Client: The target is the DNA/RNA-binding protein Alba: MPEDNVIFVGNKPVMNYVLAAVTQFNEGAKEVTIKARGRAISRAVDTAEVVRHRFLTDVEIDRIQISTEELASEKGEKINVSSIEIFLKRPRAATD

The starting binder is this nanobody: QWQLVESGGGLVQAGGSLRLSCTASGFTYRVPQMGWYRQTAGNEREWVAFIFGSSGTVYADSVKGRFTISRDNAKNTVYLQMNSLKPEDTAVYYCATVEREGWIKIDPDLYWGQGTPVTVSS

Structure prediction before any mutation:
């Protein structure tokens, strides 16, 4: 079940996550997954779009998955949060 | 630990040029991904330009055509050539890189240098 090249988005500026994703693609990754929960979801979408439009125009969105995750609060209670996974891919070059 | 050291800032007249340098140390392999941010008085830091290994360069719209980022892989050094400078380019310029440890990056940080001030006078 190992997911390679996963970036968990928090509350830092979008560029932190953009640069992390671009770095992974530059290191040869063919796919990078951007994951976020709750309020960070908007930032995850921003990250994917900045990567594709400003940095690596050959990267495509493979799929987007939304779900509910169950987390433990500080008090030990279960809480449900929305989550997103954005699967970015860099298509194989057709040049040979 | 990574260390980023900027140099090359100074005072220059509008229309002039400066070349900033950023040397990274503490890396165990080739040139990392590096770039430049700047911060003007009263504002947040804004990205300026980044250079990526085999994937090339990217520039903010405000500097495209005037600034050129390049690197010297042998020296682990990135340069920002700033031409046709305007008073609006006055800022503290920071070299930046992104955390690259591990296969999974949890809320990654940017690492910054001390900054090098650039003043462009009329």
């Amino acid at each position: 079940m190992p997911e390679d090249n996963v970036i968990f988005v928090g509350n830092k500026p979008v560029m932190n996550y953009v640069l992390a994703a671009v770095t992974q693609f530059n290191e040869g990754a063919k796919e990078v997954t951007i994951k976020a929960r709750g309020r960070a979801i908007s930032r995850a979408v921003d990250t994917a779009e900045v990567v594709r439009h400003r940095f690596l125009t050959d990267v495509e969105i493979d799929r987007i998955q939304i779900s509910t995750e169950e987390l433990a609060s500080e008090k030990g209670e279960k809480i449900n949060v929305s989550s997103i996974e954005i699967f970015l891919k860099r298509p194989r070059a057709a040049t040979d | 630990q990574w260390q980023l050291v900027e140099s090359g800032g100074g005072l220059v007249q509008a229309g002039g040029s400066l070349r900033l340098s950023c040397t990274a140390s503490g890396f165990t392999y080739r040139v990392p991904q590096m770039g430049w941010y700047r911060q003007t008085a009263g504002n947040e830091r804004e990205w300026v330009a980044f250079i990526f290994g085999s994937s090339g360069t990217v520039y903010a719209d405000s500097v495209k055509g005037r600034f050129t980022i390049s690197r010297d892989n042998a020296k682990n050094t990135v340069y920002l050539q700033m031409n046709s400078l305007k008073p609006e380019d006055t800022a503290v310029y920071y070299c930046a890189t992104v955390e690259r440890e591990g296969w999974i990056k949890i809320d990654p940080d940017l690492y910054w240098g001390q900054g090098t001030p650039v003043t462009v006078s009329s």

Where do they meet?

Consultant: Numbering each chain sequentially, the binder's CDR3 loop pairs with the target strand V6 to F8 and reaches the helix carrying N16, L19, A20 and T23. CDR2 and nearby framework residues cover a hydrophobic patch of target M15, L19, V22 and F55. All structures and binding effects here are computed predictions, with no experimental measurements behind them.

Client: Each step changes the parent sequence, meaning the best design so far. Might the R100Q variant be expected to bind more poorly?

Consultant: No; predicted binding is similar, so the parent sequence stays. Binder R100 forms a salt bridge with target E27, whereas glutamine only grazes target T23. A backbone hydrogen bond from binder W103 to target N5 also goes. Neither link seems essential.

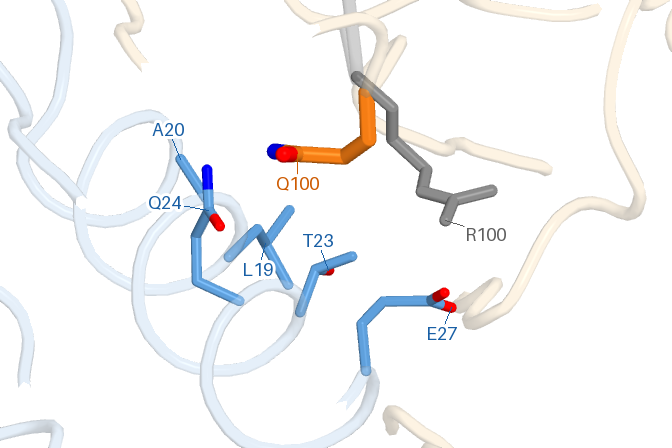
R100Q is shown near target T23, Q24 and E27, with the old side chain gray, the new one orange and target residues blue. Here and below, any dashes link polar atoms that lie close in one sampled model; the description keeps to bonds found in a majority of the models.

Client: Consider W103R. Does it raise, lower, or preserve binding?

Consultant: It raises predicted binding greatly and joins the parent sequence. In CDR3, tryptophan rests on target D4 and pairs its backbone with N5. Arginine rests on target E3, while its backbone hydrogen-bonds to Q24 and the V6 backbone. Binder F50 also gains contact with target F55. A flexible, positive side chain may suit this acidic stretch, although no salt bridge appears.

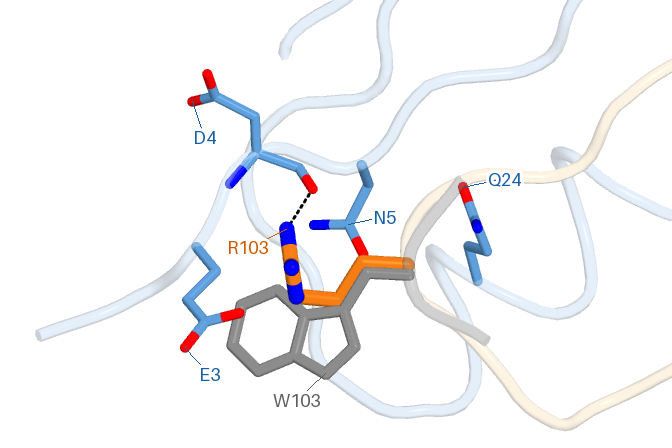
W103R is shown with target E3, D4, N5 and Q24.

Client: What verdict would you give V98Q?

Consultant: Neutral; computed binding is flat, and V98 stays. This CDR3 valine sits against target L19, A20 and T23. Glutamine keeps the A20 contact and hydrogen-bonds to the target backbone at N16 and A20, as neighbouring contacts shift. The polar bonds may roughly repay the lost hydrophobic packing.

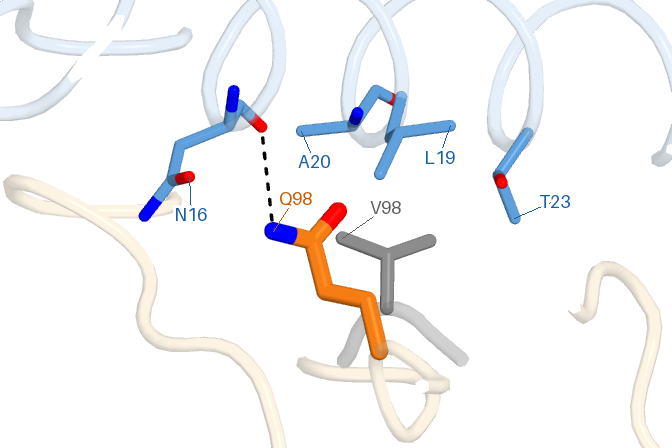
V98Q is shown with target N16, L19, A20 and T23.

Client: Might F52S be expected to weaken binding?

Consultant: Yes, far poorer binding is expected, so F52 stays. Its ring, in CDR2, lies against target V22, F55 and L56, while serine finds no lasting contact. The salt bridge between binder D61 and target R54 also disappears. Serine is probably too small and polar to cover this patch.

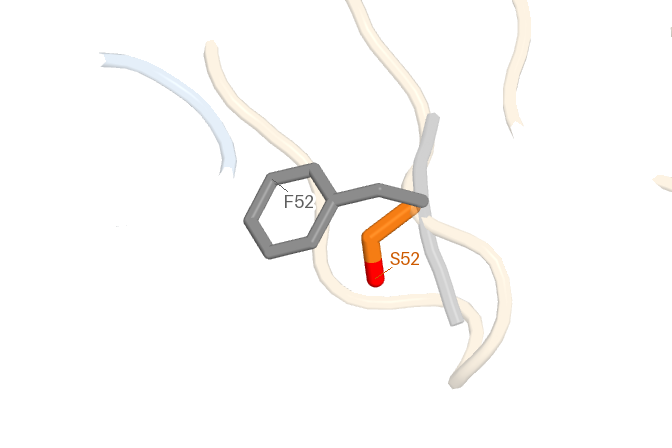
F52S is shown with the old binder laid onto the new pose.

Client: Consider R103P. Does binding rise, fall, or hold?

Consultant: It falls in the prediction, and R103 is kept. Proline retains the backbone bonds to target V6 and Q24 but leans on N5 instead of E3, and binder F50 loses target F55. Since those bonds survive, arginine's advantage may lie partly in its charge or reach.

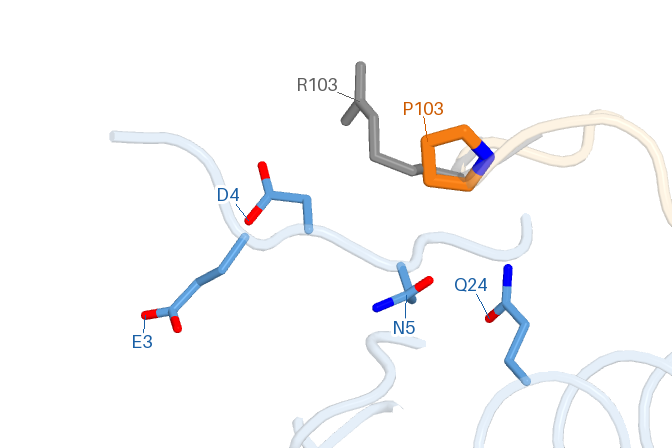
R103P is shown with target E3, D4, N5 and Q24.

Client: What is your verdict on G102L?

Consultant: Unfavourable; modelled binding goes down, so glycine stays. Either residue at this CDR3 position only brushes target Q24, and the variant even adds contacts, binder I104 with target V6 and binder L110 with target L19. The contacts don't explain the drop; perhaps the loop needs glycine's backbone freedom.

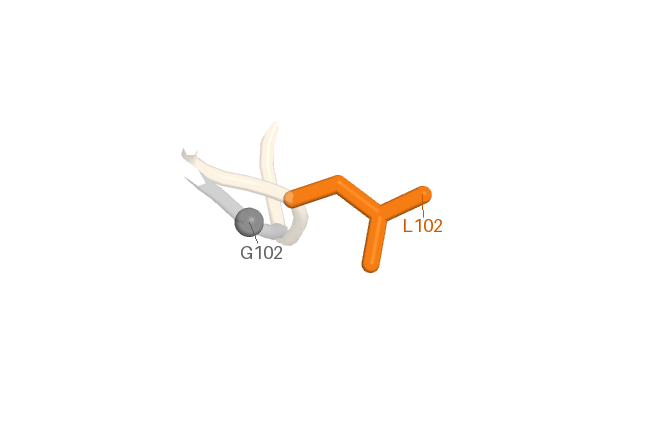
G102L is shown in close-up on the binder.

Client: Might the P108Y variant bind more poorly?

Consultant: Yes, much poorer binding is expected, and P108 remains. This CDR3 proline nestles against target I7, Y17 and A20, with a backbone bond to N16. Tyrosine keeps these and adds hydrogen bonds to the target backbone at V6 and F8. However, binder R103 loses its pairing with target V6, and binder V98 and F50 lose target A20 and F55, respectively. The larger ring seems to fit at its neighbours' expense.

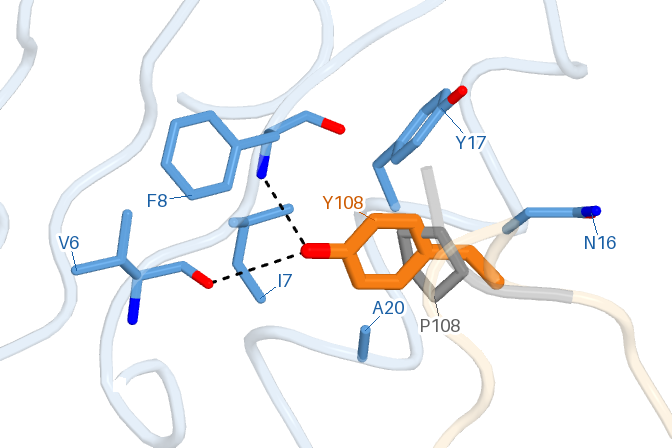
P108Y is shown with target V6, I7, F8, N16, Y17 and A20.

Client: Consider G53M. Does it raise, lower, or preserve binding?

Consultant: It lowers predicted binding sharply and is set aside. This CDR2 glycine just reaches target N26, while methionine has no stable partner. Next door, binder F52 loses target F55 and L56, and binder F50 also loses F55. Added bulk may unseat the loop from the hydrophobic patch.

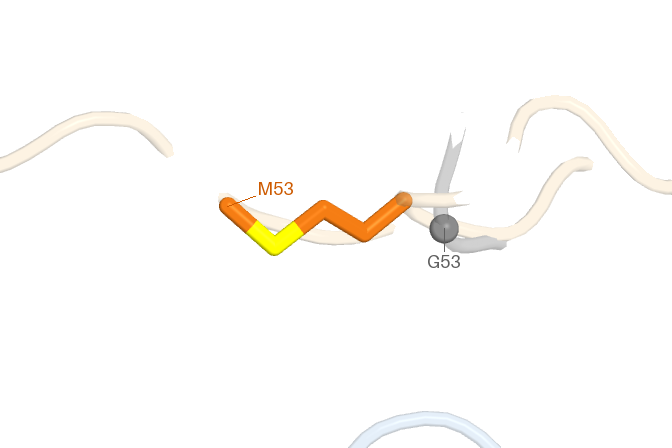
G53M is shown with the old binder superimposed on the new pose.

Client: What verdict would you give R100Q now that the parent sequence carries R103?

Consultant: Neutral; expected binding is flat again, and R100 stays. Glutamine trades the salt bridge with target E27 for contact with target T23. The bridge may be worth little, as is common where water competes for the charges.

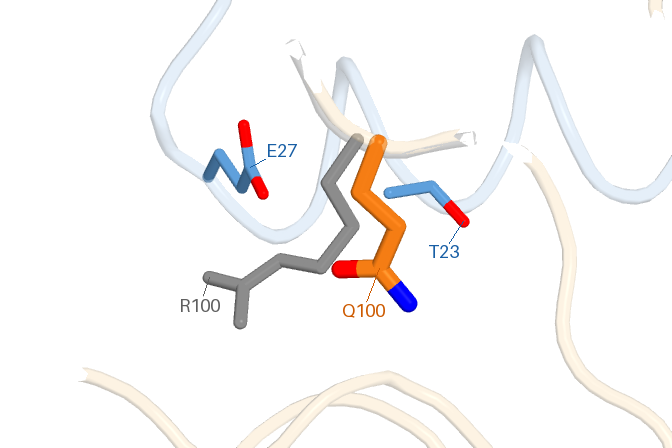
R100Q is shown with target T23 and E27.

Client: Might G53H be expected to bind more poorly?

Consultant: Yes, far poorer binding is predicted, so G53 is retained. Histidine gives up glycine's faint touch on target N26 without settling elsewhere, and binder F52 again loses target L56. With chemically different replacements faring alike, the likely need is for glycine's small size or flexibility.

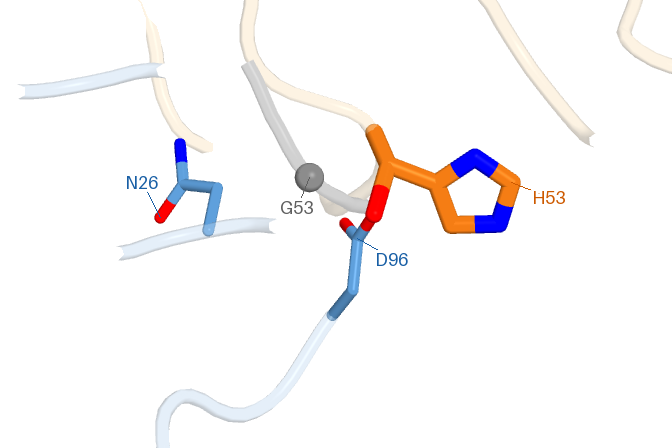
G53H is shown with target N26 and D96.

Client: Consider D107Y. What does this step do to binding?

Consultant: It lowers computed binding greatly, and D107 stays. This CDR3 aspartate pairs its backbone with target F8, lies against K12 with a backbone bond to it, and hydrogen-bonds to Y17. The variant cannot be placed reliably, so its contacts are unknown. Plausibly, a bulky ring cannot fit this compact polar network.

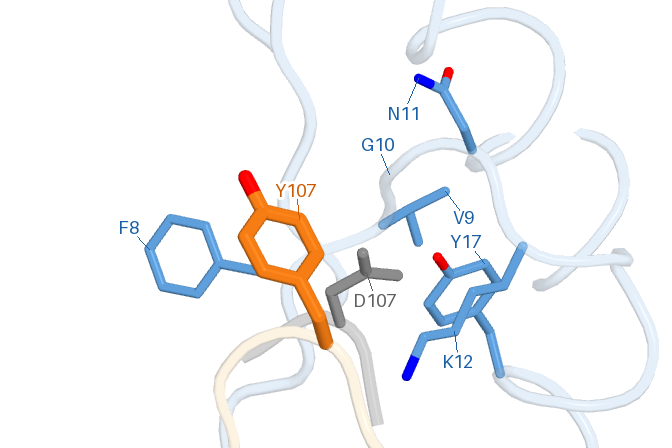
D107Y is shown with target F8 through K12 and Y17.

Client: How would you judge G56L?

Consultant: Favourable; predicted binding goes up, and the change enters the parent sequence. This CDR2 glycine has no consistent contact, whereas leucine lightly touches the target's V22, N26, F55 and L56. Binder F52 gains target L19 but loses target L56, and binder F50 and V98 lose target F55 and T23, respectively. Leucine may extend the cover over the hydrophobic patch, though such light contacts make that tentative.

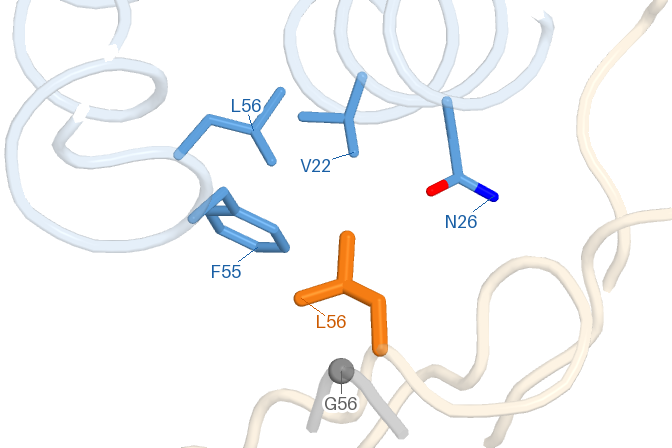
Binder G56L is shown with target V22, N26, F55 and L56.

Client: Might the K105V variant bind more poorly?

Consultant: No; it is predicted to bind better, and is carried forward. Both residues pair this part of the CDR3 backbone with target V6 and F8, but valine also rests against I7. Binder G102 gains a backbone bond to target Q24, and binder R103 meets target D4. Valine favours strand conformations, so it may steady the pairing while adding hydrophobic contact.

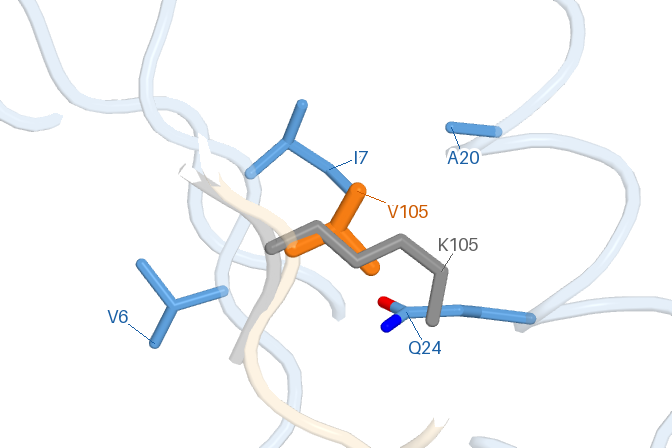
K105V is shown with target V6, I7, A20 and Q24.

Client: Consider V58F. Does it raise, lower, or preserve binding?

Consultant: It preserves modelled binding, so the parent sequence stands. Either CDR2 side chain contacts target F55, but with phenylalanine, binder F52 loses that same residue and binder L56 loses target L56. The bigger ring appears merely to redistribute the packing.

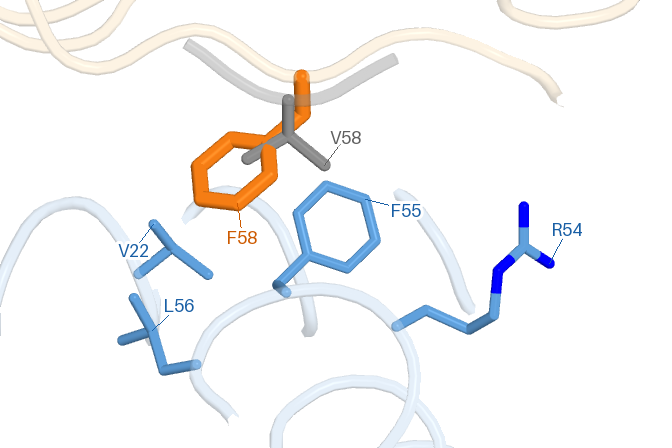
V58F is shown with target V22, R54, F55 and L56.

Client: What verdict would you give R100K?

Consultant: Neutral; predicted binding is flat, and arginine stays. Lysine keeps the salt bridge to target E27 and adds contact with T23 and Q24, while binder G102 and R103 lose their respective links to target Q24 and D4. As with glutamine, the position seems tolerant of long polar side chains.

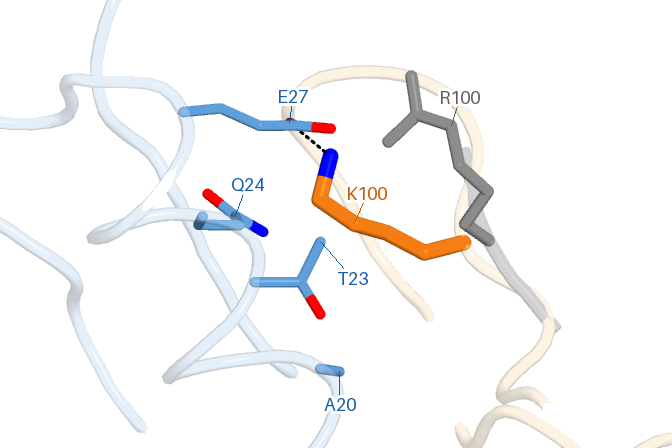
R100K is shown with target A20, T23, Q24 and E27.

Client: Might I106Y be expected to weaken binding?

Consultant: No; similar binding is expected, and I106 is kept. Both side chains lie against target F8 from CDR3, although with tyrosine binder R103 loses target D4. The ring finds no new partner, so isoleucine probably supplies enough surface already.

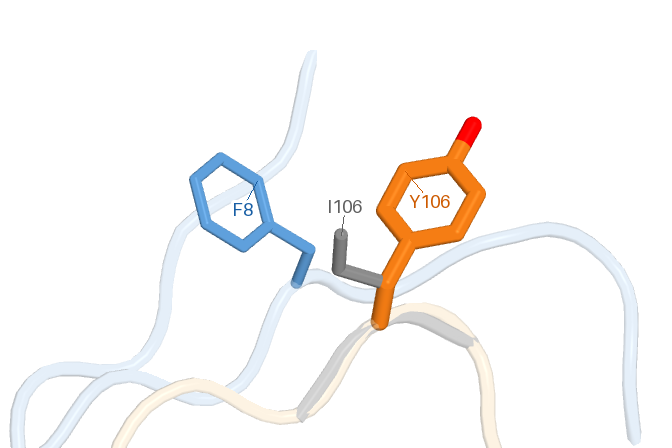
I106Y is shown with target F8.

Client: Which design comes out best overall?

Consultant: The one combining W103R, G56L and K105V, which has a confidently modelled interface and is predicted to bind far better than the start: QWQLVESGGGLVQAGGSLRLSCTASGFTYRVPQMGWYRQTAGNEREWVAFIFGSSLTVYADSVKGRFTISRDNAKNTVYLQMNSLKPEDTAVYYCATVEREGRIVIDPDLYWGQGTPVTVSS

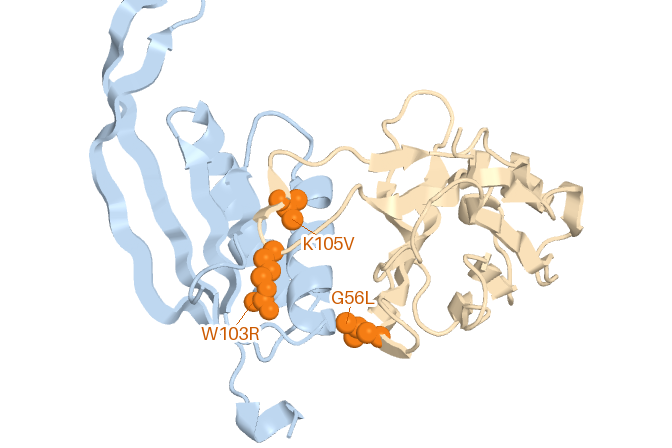
The whole final complex is shown with the target pale blue, the binder pale orange and the side chains from W103R, G56L and K105V as orange spheres.

Client: So what does this target want from a binder?

Consultant: The predictions favour a CDR3 whose backbone pairs with target V6 and F8. On the binder, that goes with arginine at 103 near the target's acidic end, a branched hydrophobic valine at 105 against target I7, aspartate at 107 by target K12 and Y17, and compact proline at 108. In CDR2, they favour aromatic F52 and leucine at 56 over the patch around target V22 and F55.

Binder positions 58, 98, 100 and 106 tolerate the alternatives tried, without predicted gain. The changes to avoid are a small polar residue at 52, proline at 103, bulk in place of G53 or G102, and tyrosine at 107 or 108. Extra contacts alone do not ensure better predicted binding, so judge each change by what its neighbours keep as well.